Interviewer: Which surface of the target does this antibody Fv cover?

Designer: The target is a bacterial ChrR-like cupin domain-containing protein. The heavy chain lies mainly along an acidic strand and its neighbours, while the light chain mostly covers a loop with hydrophobic side chains. All structures and binding effects here are predicted, not measured.

Interviewer: The target sequence is: MTEEMNLEGVISINWQDVEAEEAAPGITQRVLWQGDNDKRVVVFEFKPGSVYPGLDVHEPGPEQVFVISGVFNDGRNDYKAGNFIHHPVGTSHIPQSKTGCVLLVIFPEG

The starting antibody is: VH: QVQLQQSGPRLVRPSQTLSLTCAISGDSVSKKNLFWNWIRQSPSRGLEWLGYTGYSFRWRNDYAVSVKSRITVNPDTSRNQFTLQLNSVTPEDTALYYCARGNIYIPLDYWGQGTLVTVSS VL: QSALTQPASVSGSPGQSITISCTGTSSDVINIGFVSWYQQHPDKAPKVLLYYVDKRPSGVSSRFSGSKSGNTASLTISGLQAEDQADYHCSSLIREGHVVFGGGTKLTVL

Here is the predicted structure of the unmutated complex.
């Protein structure tokens, strides 16, 4: 009556081993995982002084951010390494960083 | 060399659907991080961006608020083209329609030749 | 009303420099740093002159330059020539891929 550990489908990846793709000028992305319905976990890296081109609207679902390093600015507020931010669906911001930053971004509902 | 070739009817009656096609050569409609746009131009409103379709991890769309309830822009990967459908047109939709490509740097770097569409009884 | 305001017309003589302004609101929606400029001759499609305020695509004359100050981006045409007579449109982004245009400026070369 011993239940065995089931690790079927578990993946592990170091974000630094994933090849970066440019998402916007000065901003790169690395997709760590992608699930059904455009669910995904992505690392974004901002070079110093980079600004997302226009308003980032959180649709169709919410967006969650963890600041791995540096300082993330949403257009009004600064968030330093260790901050977690939950963006409800329909909210928006202008992601940027004066000093550069690295973000873990989760799209739990796409 | 990227080229965009437009086609579609030039006369549409009120309440019908305006449909236009933009054929792409020298590039692919499914190429990552490109934006395939429709724009229209009239003397009263100038240039008016209508919407796009584009691929980045999934097919994405965005539309101008003024037409959002009536517009659809779709890719056709098998024919390497994209289309505009604008429902329930009125004479106010009379305009010169353009398709255009954009990328993450230049929003509208290649343009089609334009199609003048008249909406009239 | 457009979110980007341009003068309706400007004029100049051959050899002079002229400047066309493109002013955005100070809202969180328009980032003047993403302004692009398009030249449109009669009966022709627009052609991109500048992007990101002051970047020139290959093949665009260095007589066309861009700058910004505050909420205003400017296109400057130096050494004005007869073929510069055209309509000039500014645009920016309200979010990734979502373009807004100014009202356009008719340039007359006297």
């Amino acid at each position: 009556m011993t239940e065995e550990m089931n690790l079927e489908g578990v993946i592990s990846i170091n974000w630094q081993d994933v090849e970066a793709e440019e998402a916007a000028p000065g901003i790169t992305q690395r997709v760590l995982w992608q699930g059904d319905n455009d669910k995904r976990v992505v690392v974004f890296e901002f070079k110093p002084g980079s600004v997302y081109p226009g308003l980032d609207v959180h649709e169709p679902g919410p967006e969650q951010v963890f600041v791995i390093s540096g300082v993330f600015n949403d257009g009004r507020n600064d968030y330093k390494a260790g901050n977690f931010i939950h963006h409800p669906v329909g909210t928006s911001h202008i992601p940027q960083s004066k000093t550069g930053c690295v973000l873990l971004v989760i799209f739990p509902e796409g | 060399q990227v080229q965009l070739q437009q086609s579609g009817p030039r006369l549409v009656r009120p309440s019908q659907t305006l449909s236009l096609t933009c054929a792409i050569s020298g590039d692919s409609v499914s190429k990552k991080n490109l934006f395939w746009n429709w724009i229209r131009q009239s003397p009263s409103r100038g240039l008016e961006w209508l919407g796009y379709t584009g691929y980045s991890f999934r097919w994405r769309n965005d539309y101008a608020v003024s037409v959002k309830s009536r517009i659809t822009v779709n890719p056709d990967t098998s024919r390497n083209q994209f289309t505009l459908q604008l429902n329930s047109v009125t004479p106010e939709d009379t305009a010169l329609y353009y398709c255009a490509r954009g990328n993450i740097y230049i929003p509208l770097d290649y343009w089609g030749q334009g199609t003048l569409v008249t909406v009239s009884s | 009303q457009s979110a980007l305001t341009q003068p309706a017309s400007v004029s100049g003589s051959p050899g002079q420099s002229i400047t066309i302004s493109c002013t955005g609101t100070s809202s969180d929606v328009i980032n003047i740093g993403f302004v692009s400029w398009y030249q449109q001759h009669p009966d022709k499609a627009p052609k991109v002159l500048l992007y990101y305020v002051d970047k020139r695509p290959s093949g665009v004359s260095s007589r066309f330059s861009g700058s910004k100050s505050g909420n205003t981006a400017s296109l400057t045409i130096s050494g004005l020539q007869a073929e510069d007579q055209a309509d000039y449109h500014c645009s920016s982004l309200i979010r990734e891929g979502h373009v807004v245009f100014g009202g356009g400026t008719k340039l007359t070369v006297l």

Numbering is sequential along each chain, with H: and L: marking heavy and light residues, and target residues unprefixed. What happens with tyrosine in place of L:Phe34?

Designer: The phenylalanine, in CDR-L1, rests against Val51, Tyr52 and Pro53 in that loop. The design is predicted to bind worse than the start. Its placement is uncertain, so contacts cannot explain why, though the added hydroxyl may be awkward to bury.

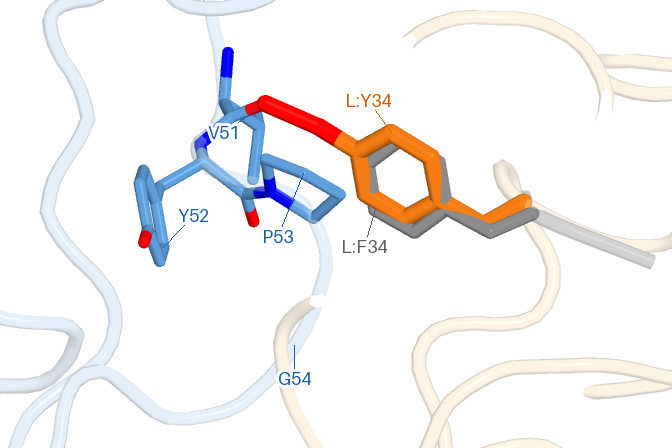
Tyrosine (orange) in place of L:Phe34 (gray), with target Val51, Tyr52, Pro53 and Gly54 in blue. Each close-up shows one of several predicted models, with close polar atoms joined by dashes; some don't hold up in repeat predictions, and the text doesn't count them.

Interviewer: And serine in place of H:Tyr105?

Designer: This CDR-H3 tyrosine hydrogen-bonds to Glu22 and leans on Pro25. The mutation is expected to hurt. No reliable binding geometry emerges; serine is probably too short to do either job.

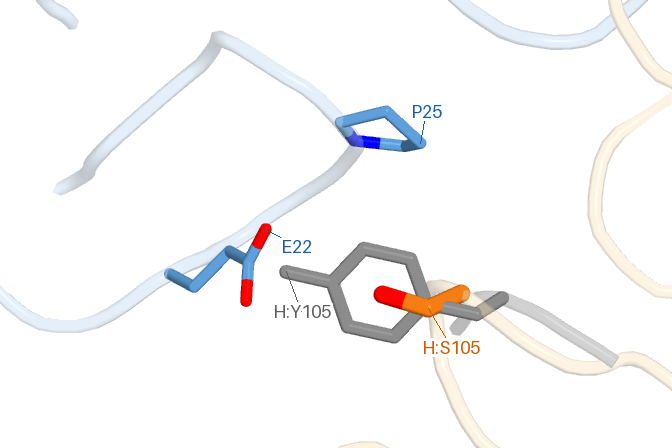
Serine in place of H:Tyr105, with target Glu22 and Pro25.

Interviewer: What about aspartate in place of L:Leu93?

Designer: The leucine, in CDR-L3, sits against Pro53. This design underperforms in silico and has no dependable placement. A charge likely makes a poor neighbour for proline's nonpolar ring.

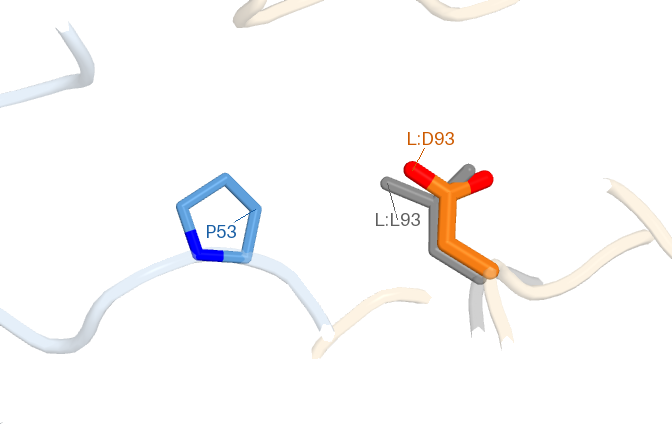
Aspartate in place of L:Leu93, with target Pro53.

Interviewer: How does isoleucine in place of H:Tyr105 fare?

Designer: The tyrosine's contacts with Glu22 and Pro25 are again at stake. The result is less likely to bind, by the model, so the start remains the working design. The complex is uncertain, but hydrophobic bulk alone seems no substitute for a ring with a hydroxyl.

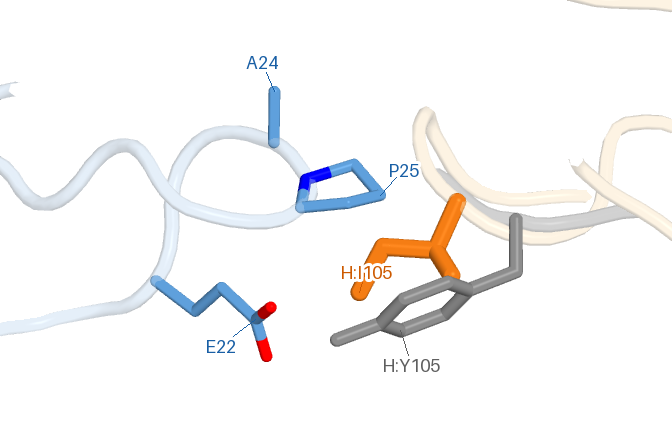
Isoleucine in place of H:Tyr105, with target Glu22, Ala24 and Pro25.

Interviewer: And valine in place of L:Glu96?

Designer: This CDR-L3 glutamate lies against Tyr52 and hydrogen-bonds to it. Valine is predicted to bind better and enters the working design. It bonds to Tyr52 through its backbone and touches both Tyr52 and Pro53. Elsewhere, packing is lost between H:Lys32 and Glu21, and between L:Arg95 and Leu55. Removing a negative charge from a largely nonpolar patch may outweigh those losses.

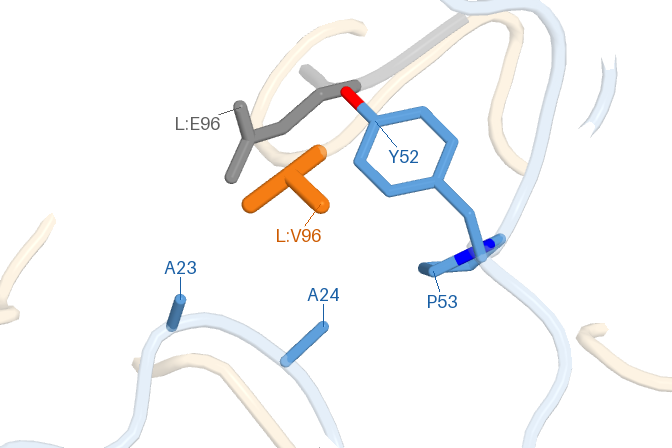
Valine in place of L:Glu96, with target Ala23, Ala24, Tyr52 and Pro53.

Interviewer: What does arginine in place of L:Val96 do?

Designer: Valine has that backbone bond and its packing with Tyr52 and Pro53. Arginine outperforms it in silico and is carried forward. It keeps only the packing against Tyr52, while H:Arg60 gains a salt bridge to Asp38. The local contacts do not explain the gain; the new bridge, or positive charge near an acidic surface, may contribute.

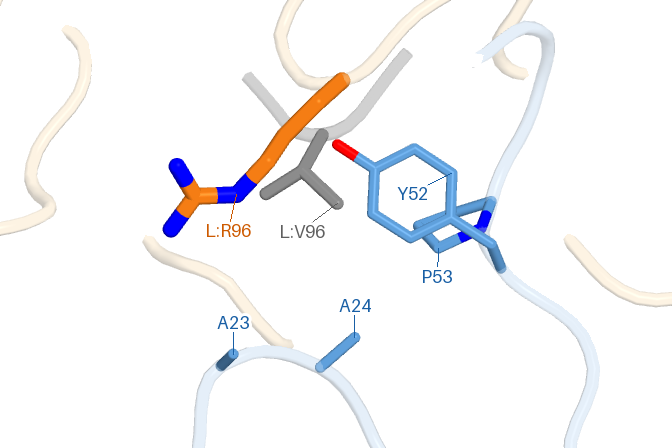
Arginine in place of L:Val96, with target Ala23, Ala24, Tyr52 and Pro53.

Interviewer: And phenylalanine in place of L:Arg96?

Designer: Arginine touches just Tyr52. The phenylalanine version is expected to be a stronger binder and becomes the working design. The ring nestles against Ala24, Tyr52 and Pro53, and the backbone hydrogen-bonds to that of Pro53. Meanwhile H:Asn33 shifts its hydrogen bond from Glu21 to the Glu22 backbone, and H:Ile104 leaves Ala23. The ring probably helps by spanning strand and loop.

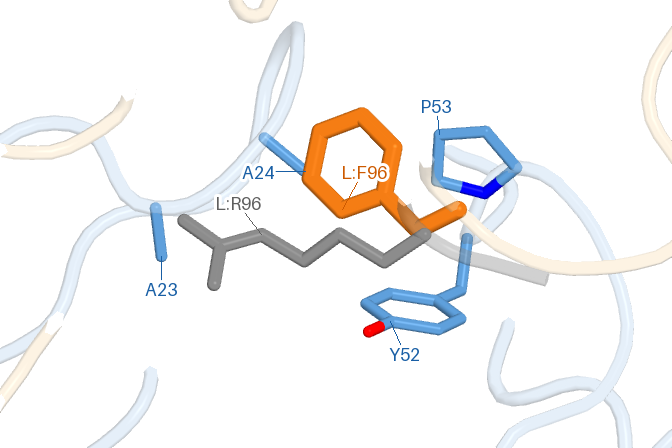
Phenylalanine in place of L:Arg96, with target Ala23, Ala24, Tyr52 and Pro53.

Interviewer: What about isoleucine in place of L:Phe96?

Designer: Phenylalanine reaches Ala24, Tyr52 and Pro53. Isoleucine is predicted to bind worse, so phenylalanine stays. The loop contacts and backbone bond survive, and H:Ile104 regains Ala23, but position 96 loses Ala24. That suggests reach matters as well as hydrophobicity.

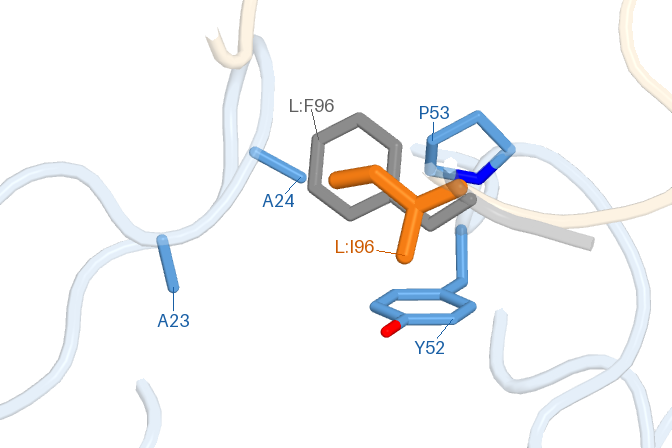
Isoleucine in place of L:Phe96, with target Ala23, Ala24, Tyr52 and Pro53.

Interviewer: What comes of combining tyrosine in place of H:Arg58, tryptophan in place of L:Tyr52 and tyrosine in place of L:Phe96?

Designer: H:Arg58, in CDR-H2, lies against Asp38 in a salt bridge. L:Tyr52, in CDR-L2, touches Pro25, and L:Phe96 meets Ala24, Tyr52 and Pro53. The combination is expected to be a weaker binder and is dropped.

H:Tyr58 contacts Asp38 and Arg40, hydrogen-bonding to the latter, but the salt bridge is gone. L:Trp52 still touches Pro25, and L:Tyr96 keeps the packing without the backbone bond. H:Arg60 no longer sits near the like-charged Arg40. The lost bridge and bond are plausible costs, but no single mutation can be blamed.

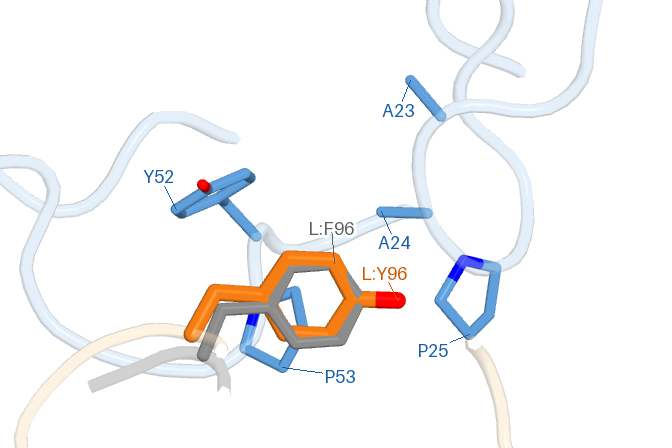
Tyrosine in place of L:Phe96, with target Ala23, Ala24, Pro25, Tyr52 and Pro53.

Interviewer: And leucine in place of H:Asn33?

Designer: This CDR-H1 asparagine hydrogen-bonds to the Glu22 backbone. Predicted binding is about the same, and the working design stands. Leucine only grazes Glu22 and Ala23, so the bond it gives up is apparently worth little.

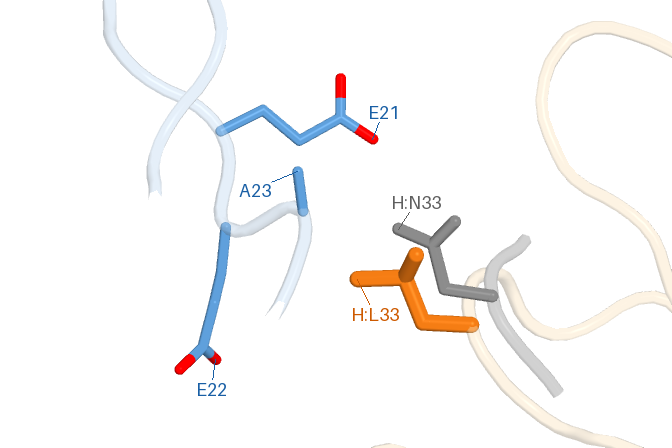
Leucine in place of H:Asn33, with target Glu21, Glu22 and Ala23.

Interviewer: How about arginine in place of H:Lys32?

Designer: The lysine, also in CDR-H1, is salt-bridged to Glu21. The design performs about equally in silico, so lysine stays. Arginine keeps the bridge, and H:Asn33 regains its bond to Glu21. Either positive side chain seems to serve.

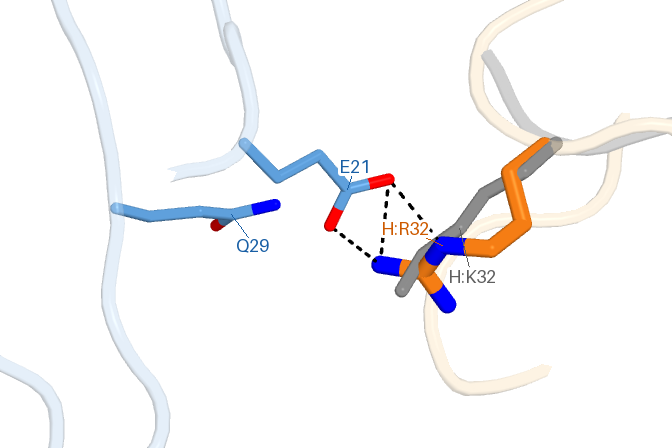
Arginine in place of H:Lys32, with target Glu21 and Gln29.

Interviewer: And valine in place of L:Phe34?

Designer: The ring covers Val51, Tyr52 and Pro53. This mutation is expected to hurt and is not kept. Valine reaches only Pro53, and although H:Ile104 picks up Ala23, the smaller side chain probably leaves too much of the loop uncovered.

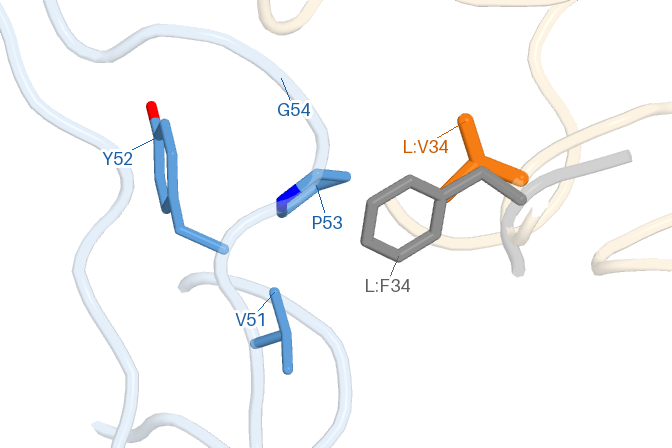
Valine in place of L:Phe34, with target Val51, Tyr52, Pro53 and Gly54.

Interviewer: What happens with glutamate in place of H:Ile104?

Designer: This CDR-H3 isoleucine rests on Glu22 and Ala24. The design is predicted to bind far worse and is set aside. It has no trustworthy bound arrangement, but the likely trouble is trading nonpolar packing for a negative charge beside Glu22.

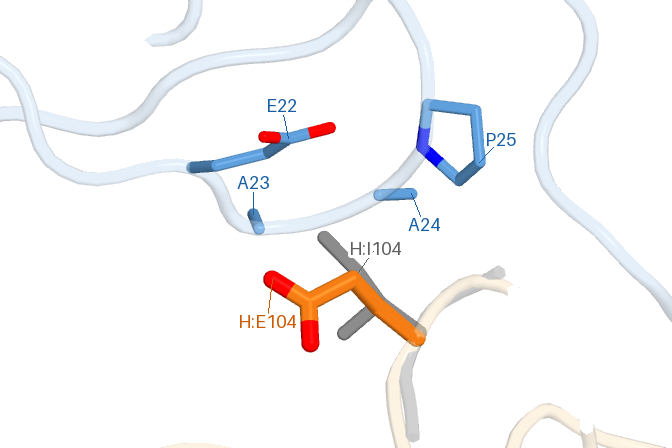
Glutamate in place of H:Ile104, with target Glu22, Ala23, Ala24 and Pro25.

Interviewer: What comes of combining tyrosine in place of H:Asn33, tryptophan in place of L:Phe34 and tyrosine in place of L:Leu93?

Designer: Beforehand, the asparagine bonds to the Glu22 backbone, the phenylalanine covers Val51, Tyr52 and Pro53, and the leucine touches Pro53. The combination is expected to be a far stronger binder and becomes the working design.

H:Tyr33 hydrogen-bonds to Glu21 and Gln29 and lies against Glu21 and Ala23. L:Trp34 and L:Tyr93 keep their predecessors' partners. New strand contacts and broader rings over the loop may both help, but the mutations arrive together, so their contributions cannot be separated.

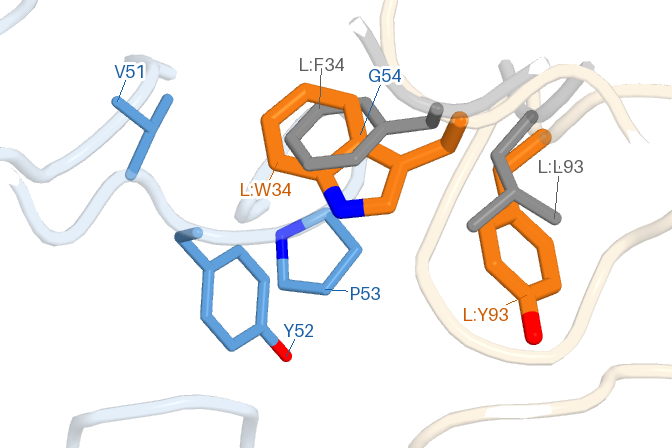
Tryptophan in place of L:Phe34 and tyrosine in place of L:Leu93, with target Val51, Tyr52, Pro53 and Gly54.

Interviewer: Which design is best overall?

Designer: That one, which is predicted to bind far better than the start and has a confidently modelled interface. It carries H:Tyr33, L:Trp34, L:Tyr93 and L:Phe96.

Its sequence is: VH: QVQLQQSGPRLVRPSQTLSLTCAISGDSVSKKYLFWNWIRQSPSRGLEWLGYTGYSFRWRNDYAVSVKSRITVNPDTSRNQFTLQLNSVTPEDTALYYCARGNIYIPLDYWGQGTLVTVSS VL: QSALTQPASVSGSPGQSITISCTGTSSDVINIGWVSWYQQHPDKAPKVLLYYVDKRPSGVSSRFSGSKSGNTASLTISGLQAEDQADYHCSSYIRFGHVVFGGGTKLTVL

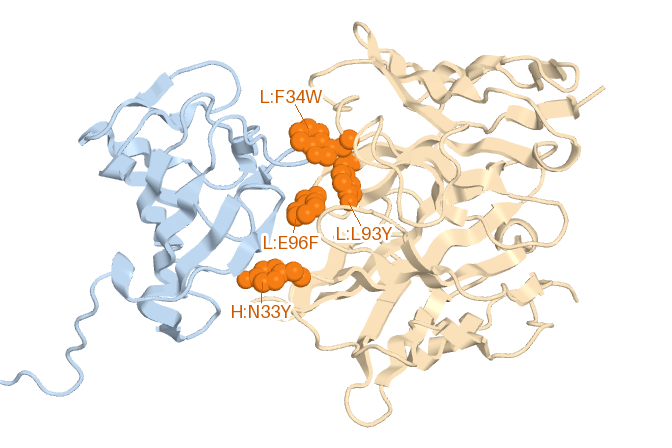
The whole final complex, with the target pale blue, the binder pale orange and side chains that differ from the start as orange spheres.

Interviewer: So what does this target want from a binder?

Designer: The predictions favor aromatic side chains around the loop from Val51 to Pro53. The clearest case is L:Phe96, which also reaches Ala24 and makes a backbone bond to Pro53. L:Trp34 and L:Tyr93 are supported only as a group with H:Tyr33, which bonds to Glu21 and Gln29.

Along the acidic strand, they favor nonpolar H:Ile104 on Glu22 and Ala24, and H:Tyr105 linking Glu22 with Pro25. Positive side chains pair with the target's acids: lysine or arginine at H:32 with Glu21, and H:Arg58 with Asp38, though the value of those bridges is not isolated.

They disfavor negative charge at H:104, L:93 and L:96, smaller nonaromatic replacements for the rings at H:105, L:34 and L:96, and tyrosine at L:34, where being aromatic is not enough.